# Side-chain requirements of a minibinder for the BET-1 bromodomain

A binder at this site on the bromodomain of Caenorhabditis elegans BET-1 had to solve a mixed chemical problem. A tryptophan and several aliphatic side chains offered nonpolar surface to cover, but they lay among lysines and acidic residues, which are costly to take out of water without a polar partner.

Target sequence: RHTNKLDYIMTTVLKEAGKHKHVWPFQKPVDAVALCIPLYHERVARPMDLKTIENRLKSTYYTCAQECIDDIETVFQNCYTFNGKEDDVTIMAQNVHEVIKKSLEQA

Starting minibinder, 89 residues: MKSIEELKKEIIEKAKEKYKPGSSSFIIVMMLLQVLADDDLLKKFGDDKEEGFERFDEYLSDDELYEQFPPLKGFRELFLAILRARREQ

Folding the sequences together gives this model.
């Protein structure tokens, strides 16, 4: 049952989120050097991104769906933690986060 | 004819002139540049690589993108040049 939910997350939730026009900030690990944000790893204890989650799904890293859902939540919470409430990347995160939450509810 | 590497350098230099490195404006420009440099990310926008490139070209061409995210203004033609050069690859 949780295996079927993990398959749904991979084949539907993340696939459809990947087509969202605002998803691109969350599709790679944050590169603190390239973005010139040297305090990123001090403020964000557990970096996470949608590519890492996809790789974990493909390698059967998760033992249940909730572990994957927690990683997904961390992607967006990291953005909210590091960035300002009105920053453009925060607005993009809110949009993608809501789409993903709705897709997960439909599972 | 500018290479993809020359276009990337031009975006980086312009972003540093226009915005403080590490600022929210600098970050969003640099994140978009990182997407344009990654074929795997571009093809996720559609059901295949060609559709992904077409959808992202439409996205970068839409004036509403630049109205909604003003820090991206001034970079449209450079973003499109990189995307279209990678599509020809």
């Amino acid at each position: 049952r949780h295996t079927n939910k993990l398959d749904y997350i991979m084949t539907t939730v993340l696939k459809e989120a990947g087509k969202h026009k605002h998803v691109w900030p969350f599709q790679k690990p944050v590169d603190a050097v390239a973005l010139c944000i040297p305090l990123y790893h001090e403020r964000v204890a557990r970096p996470m991104d949608l590519k890492t989650i996809e790789n974990r799904l493909k390698s059967t890293y998760y033992t249940c769906a909730q572990e994957c859902i927690d990683d997904i939540e961390t992607v967006f919470q990291n953005c909210y933690t590091f960035n300002g409430k009105e920053d453009d990347v925060t607005i993009m995160a809110q949009n993608v986060h809501e789409v993903i939450k709705k897709s997960l509810e439909q599972a | 004819m500018k290479s993809i590497e020359e276009l990337k350098k031009e975006i980086i230099e312009k972003a540093k002139e226009k915005y403080k490195p590490g600022s929210s404006s600098f970050i969003i420009v640099m994140m978009l540049l990182q997407v344009l440099a990654d074929d795997d990310l571009l093809k996720k926008f559609g059901d295949d690589k060609e559709e992904g490139f077409e959808r992202f070209d439409e996205y970068l061409s839409d004036d509403e993108l630049y109205e909604q995210f003003p820090p991206l203004k001034g970079f449209r033609e450079l973003f499109l040049a990189i995307l279209r050069a990678r599509r020809e690859q």

All structures and outcomes described here were computational predictions, assessed at the binding interface, and none was measured.

In the starting model, binder helix 2 lay across target W24, P25, L35 and I37. Helix 3 faced target Q27, K28, K51 and E54, and helix 4 reached K19, K21, H22 and W24. Each step applied substitutions to the running best and was compared with it.

Step 1. I28→L/L41→I improved the modelled interface and became the running best. In helix 2, binder L28 kept the packing against target W24 and D88 but gave up M92. In helix 3, I41 met target Q27 and K28 as leucine had, while nearby binder F45 moved from target W24 to K19. Both substitutions changed only branching, which suggested a better fit of shape, though neither could be credited alone.

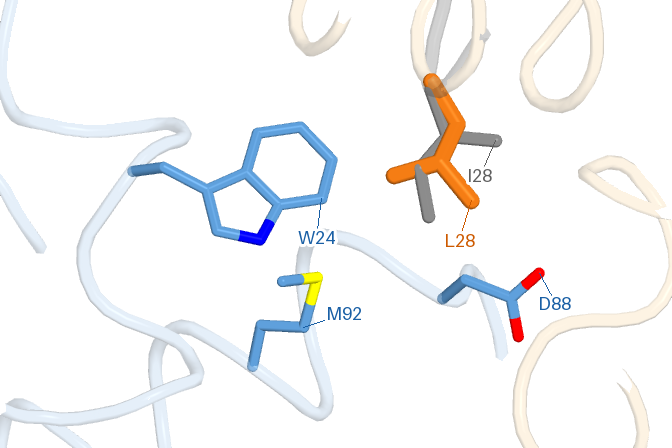
I28→L beside target W24, D88 and M92, with the old side chain in gray, the new one in orange and target residues in blue. In every panel, a dashed line is a polar contact in that particular model; the text follows the consensus of the predictions, so the two can differ.

Step 2. I27→F/Q34→S made predicted binding much weaker. In helix 2, the new phenylalanine kept target L35 but exchanged I37 for V89, and the serine gained a hydrogen bond to target K28. A rigid ring may have suited the L35/I37 patch less well than isoleucine did.

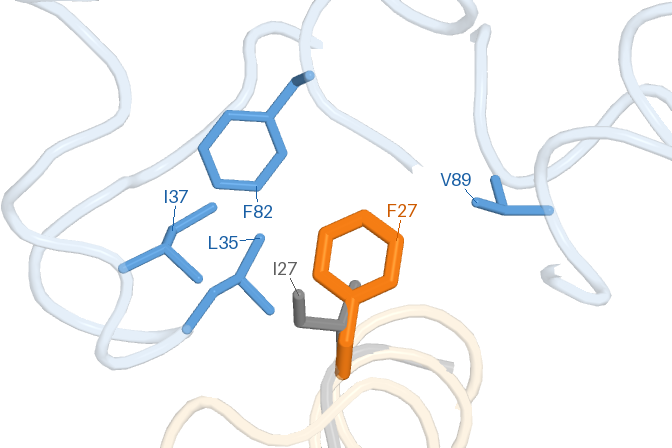
I27→F among target L35, I37, F82 and V89.

Step 3. With Q34→M/V35→A, predicted binding was stronger, and both substitutions were carried forward. Binder Q34 had only grazed the target, whereas methionine rested against target L35, plausibly extending the nonpolar face of helix 2. Alanine still reached target W24 despite its smaller size. Binder D38 and D40 also settled against target K28 and K51 respectively, although D40 came near the similarly charged E54.

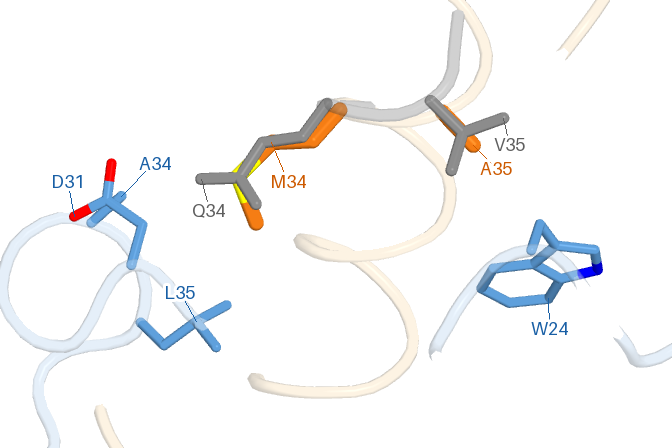
Q34→M/V35→A with target W24, D31, A34 and L35.

Step 4. G22→M/R55→Y/Q68→H caused the modelled interface to deteriorate sharply. The loop methionine reached target I37, and the helix 5 histidine met target K21 and W24. However, the tyrosine in helix 4 lost the arginine's hydrogen bond to the target K19 backbone. The whole binder shifted, and its P21 and F26 lost their hold on the target L35/C36 edge, which may have outweighed the new contacts.

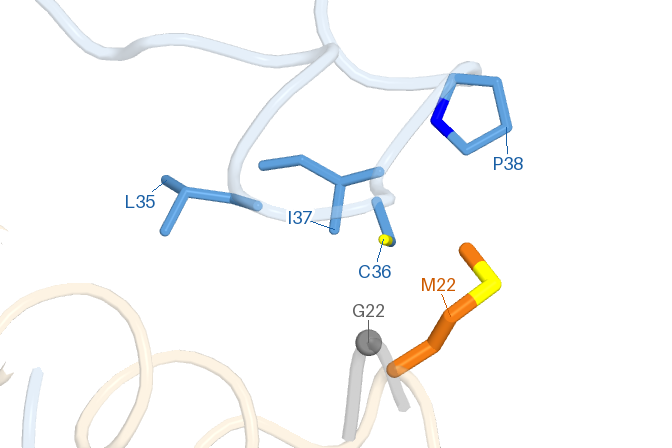
G22→M beside target L35, C36, I37 and P38.

Step 5. F26→Q/D47→N left predicted binding about the same, so the running best stood. In helix 2, glutamine gave up the ring's packing on target L35 and C36. At binder loop position 47, a salt bridge to target K19 became a hydrogen bond. Neither original interaction seemed essential, although new contacts between binder Y59 and target H22 may have compensated.

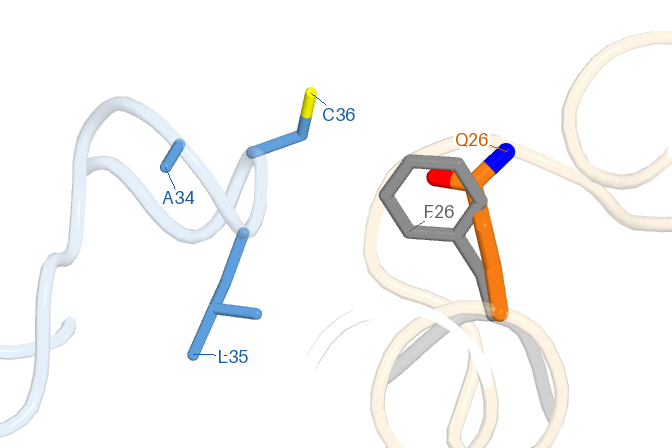
F26→Q beside target A34, L35 and C36.

Step 6. After L42→I/K43→E/F45→A, the modelled interface improved, and all three helix 3 substitutions were kept. Positions 42 and 43 had no lasting target contact before or after, and alanine gave up the ring's packing on target K19 and K21. Elsewhere, binder L28 gained target M92, D40 packed against target K28 and Y59 hydrogen-bonded to target H22, while R55 lost its backbone hydrogen bond. Removing bulk may have let the neighbors seat better, but no variant isolated that effect.

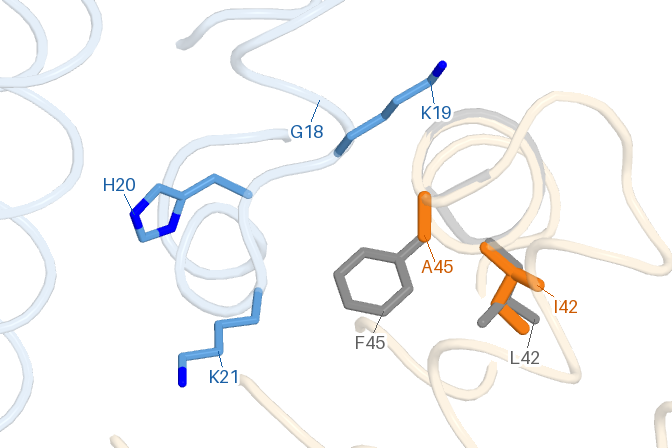
F45→A and L42→I near target G18, K19, H20 and K21.

Step 7. F26→Y/A35→I/G46→Y gave far weaker predicted binding. Binder Y26 retained target L35 and C36, I35 touched target K28 as well as W24, and loop Y46 lay against target K19. Yet binder S24, L28 and D40 lost packing on target D87, M92 and K28 respectively. The added bulk may have propped these parts of the interface apart.

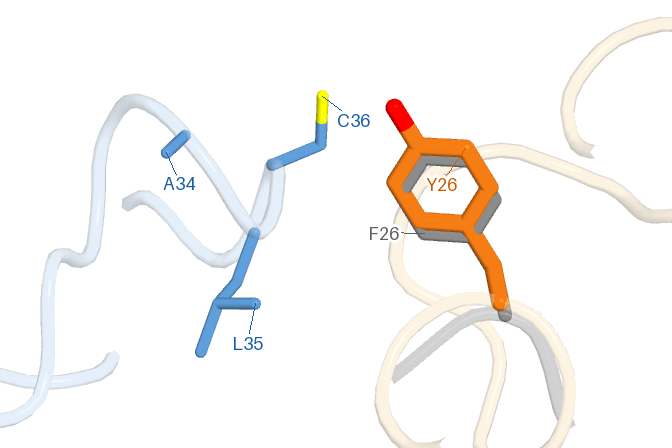
F26→Y next to target A34, L35 and C36.

Step 8. M34→L/P71→E made little difference to the modelled interface and was not kept. Leucine only brushed target L35, and the loop glutamate placed a negative charge beside target D88, which binder L28 no longer packed against. These changes looked unfavorable, so the contacts did not explain the tolerance.

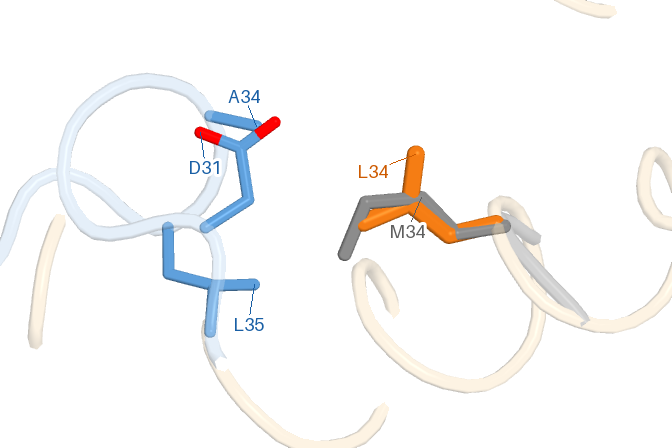
M34→L beside target D31, A34 and L35.

Step 9. With I41→F/K44→F/Q68→R, the modelled interface deteriorated greatly. Binder F41 left target K28 for V23 and W24, F44 met target Q27, and R68 reached target I91. Replacing the helix 3 lysine removed its salt bridge with target E54, and binder A35 lost target W24. Two aromatic rings probably made a poor match for this largely polar patch.

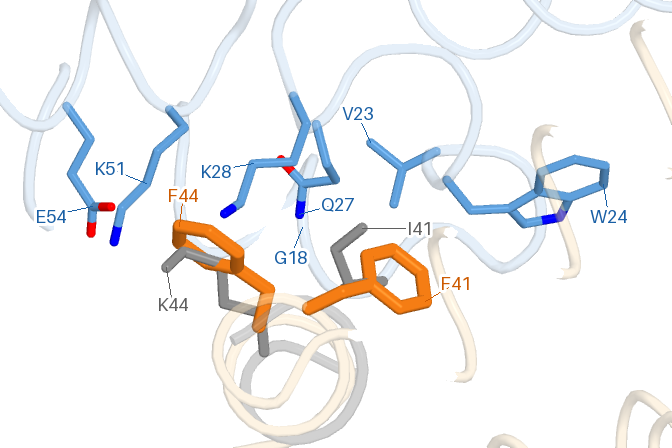
K44→F and I41→F with target residues including W24, Q27, K28, K51 and E54.

Step 10. L32→F/A35→Y/D40→W left predicted binding much weaker. Both new rings in helix 2 still touched target W24. In helix 3, tryptophan lay against target Q27 and K51 but could not replace the aspartate's salt bridges to K28 and K51. Lost charge pairing and crowding at target W24 were both plausible causes.

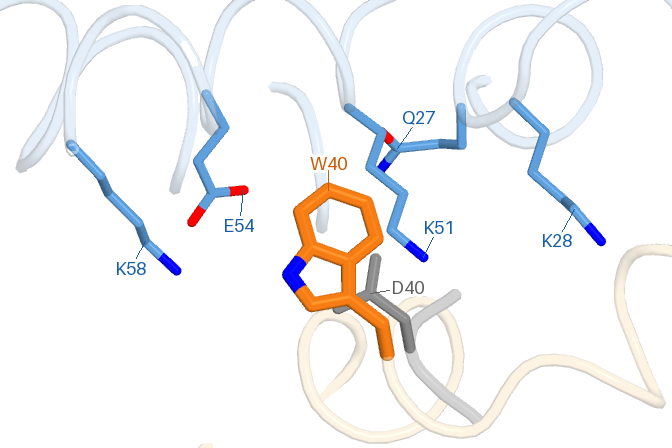
D40→W facing target Q27, K28, K51, E54 and K58.

Step 11. Under M31→F/F69→N, predicted binding held roughly level, and the running best was retained. In helix 2, phenylalanine kept target W24, P25 and L35 and added V89. The loop asparagine largely withdrew from target H22, D88 and M92. A gain and a loss may have cancelled, or both may have been minor.

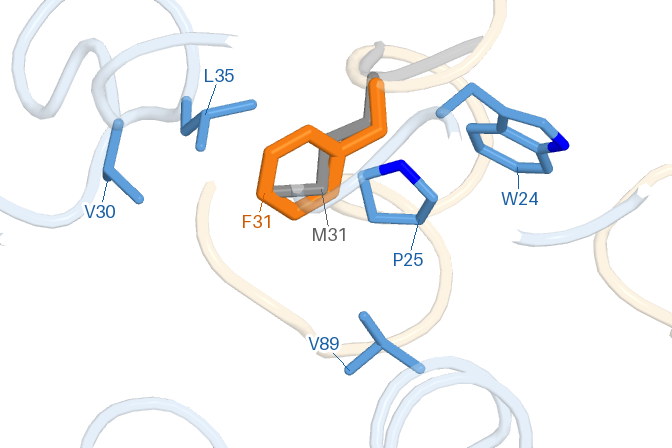
M31→F among target W24, P25, V30, L35 and V89.

Step 12. G22→I/F26→L/K44→E made the modelled interface deteriorate. Reversing the charge at binder position 44 produced a salt bridge to target K51 and a hydrogen bond to Q27, but set an acid beside E54. Neither I22 nor L26 of the binder packed firmly, and its P21 and I27 lost target C36 and L35 respectively. Either region could have been responsible.

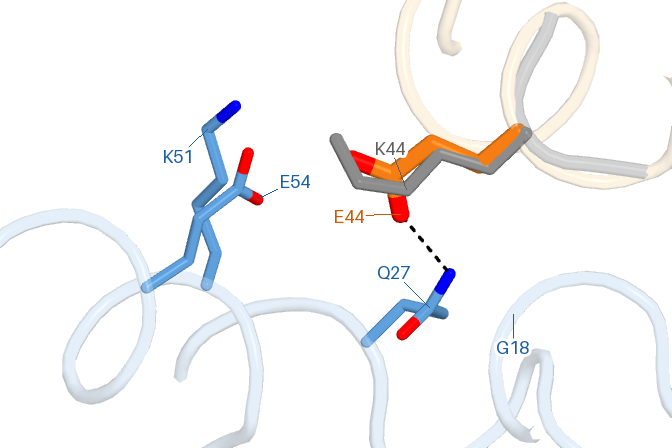
K44→E near target G18, Q27, K51 and E54.

Step 13. F26→A/F56→I left the modelled interface essentially unchanged and was not adopted. Alanine no longer reached target L35 or C36, and binder I27 also lost L35. In helix 4, F56 had only skimmed target W24, and isoleucine made no lasting contact. As in step 5, the ring at position 26 appeared dispensable.

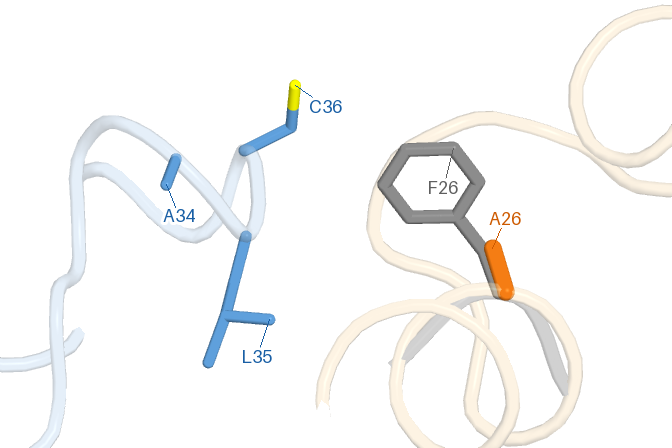
F26→A opposite target A34, L35 and C36.

Step 14. For M31→Q/L32→F, predicted binding was weaker. Both helix 2 residues kept their partners, but glutamine put a polar amide against nonpolar target W24, P25 and L35. Binder Y59 lost its hydrogen bond to target W24 and its packing on H22, and L28 lost target M92. Burying the amide or crowding the tryptophan could have accounted for the decline.

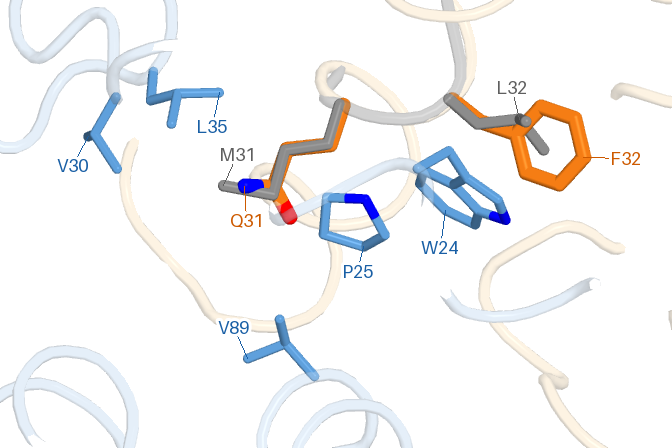
M31→Q/L32→F with target W24, P25, V30, L35 and V89.

Step 15. E17→R/D40→E had no appreciable effect on predicted binding, and the running best stayed. Position 17, in helix 1, made no lasting target contact. Glutamate at 40 preserved the salt bridges to target K28 and K51, suggesting that charge mattered more there than length.

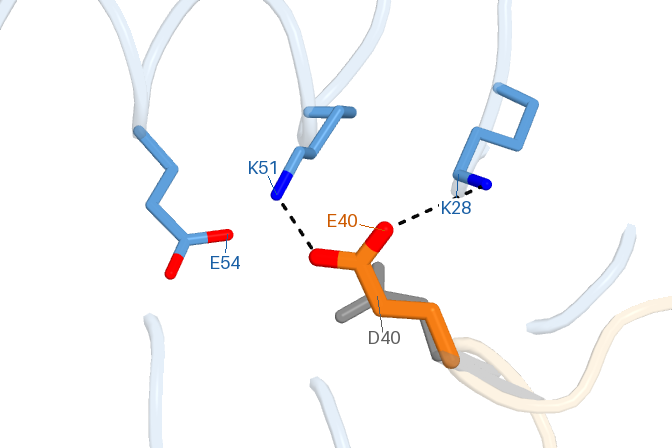
D40→E facing target K28, K51 and E54.

Step 16. With I41→T/Q68→E, the modelled interface was about as good as before, and neither substitution was kept. Threonine retained target Q27 and traded K28 for W24, while glutamate stayed at the fringe of target H22 and D88. A smaller branched residue seemed acceptable at binder position 41.

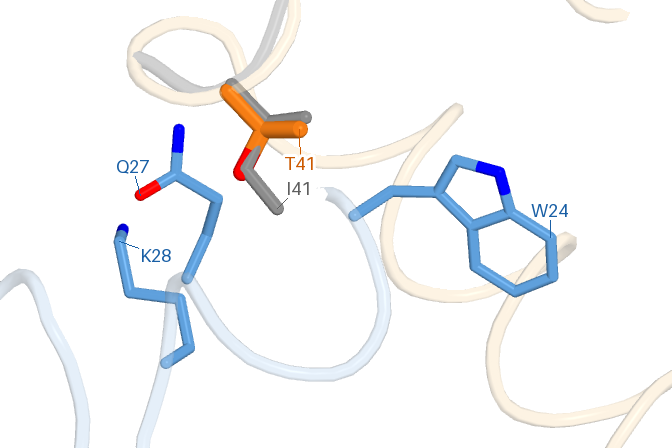
I41→T beside target W24, Q27 and K28.

Step 17. K44→N/Y59→E made predicted binding far weaker. From helix 4, Y59 had packed against target K21, H22 and W24 and hydrogen-bonded to each, and glutamate kept none of this. Asparagine lost the salt bridge to target E54. The binder shifted, loosening its contacts with target L35 and C36. The tyrosine probably served as an anchor, though its loss was not tested alone.

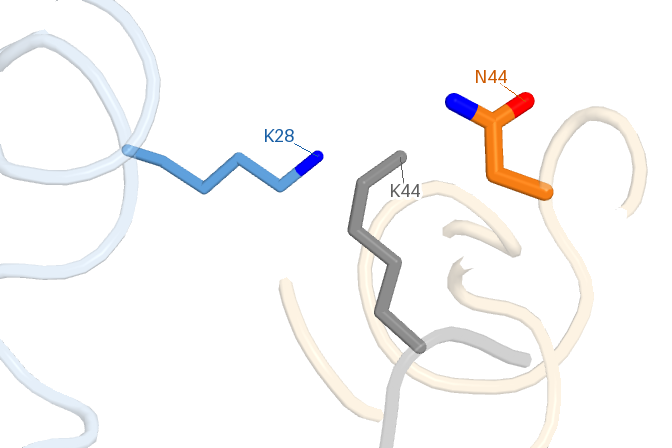
K44→N near target K28, with the old binder laid onto the new pose.

Step 18. Following G22→Y/L32→M, the modelled interface deteriorated. Methionine kept target W24, and the loop tyrosine gained target C36 and I37, but binder P21 and F26 lost C36 and L35 respectively. Every design replacing G22 had lost that P21 contact, hinting that the loop depended on glycine's small size or backbone freedom.

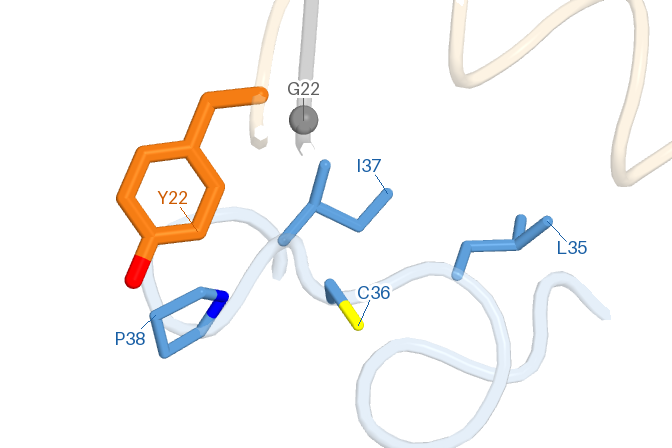
G22→Y beside target L35, C36, I37 and P38.

Step 19. I27→V/L32→R/A35→F led to much weaker predicted binding. The shorter valine no longer reached target I37, while arginine and phenylalanine brought charge and bulk to target W24. Binder S24, L28 and D40 lost the same packing as in step 7, which had also enlarged position 35, so crowding again seemed possible.

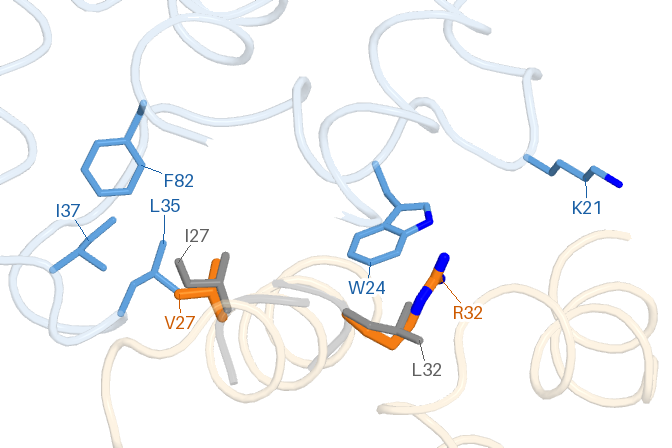
I27→V and L32→R with target K21, W24, L35, I37 and F82.

The best design overall came from step 6 and carried I28→L/Q34→M/V35→A/L41→I/L42→I/K43→E/F45→A. Its interface was confidently modelled, and its predicted binding was much stronger than that of the start.

Final sequence: MKSIEELKKEIIEKAKEKYKPGSSSFILVMMLLMALADDDIIEKAGDDKEEGFERFDEYLSDDELYEQFPPLKGFRELFLAILRARREQ

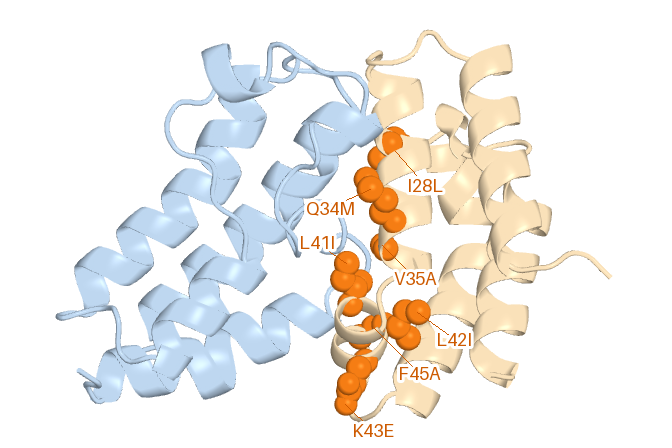
The final complex, with the target in pale blue, the binder in pale orange and side chains that differ from the start as orange spheres.

Against this target, the predictions favored a nonpolar helix 2, with binder I27 on target L35 and I37, M34 on target L35, and L28, M31, L32 and a small A35 around target W24. They also favored binder Y59, whose ring and hydrogen bonds engaged target K21, H22 and W24. On helix 3, the preferred pattern was an acid at 40 for target K28 and K51, a compact residue at 41, lysine at 44 for target E54, and possibly little bulk at 45. Binder position 26 tolerated losing its ring. Because substitutions always came in groups, the features to avoid remained inferences: large side chains at binder positions 22 and 35, replacement of I27, L32 or Y59, a polar residue at 31, and loss of the charge pairs at 40 and 44.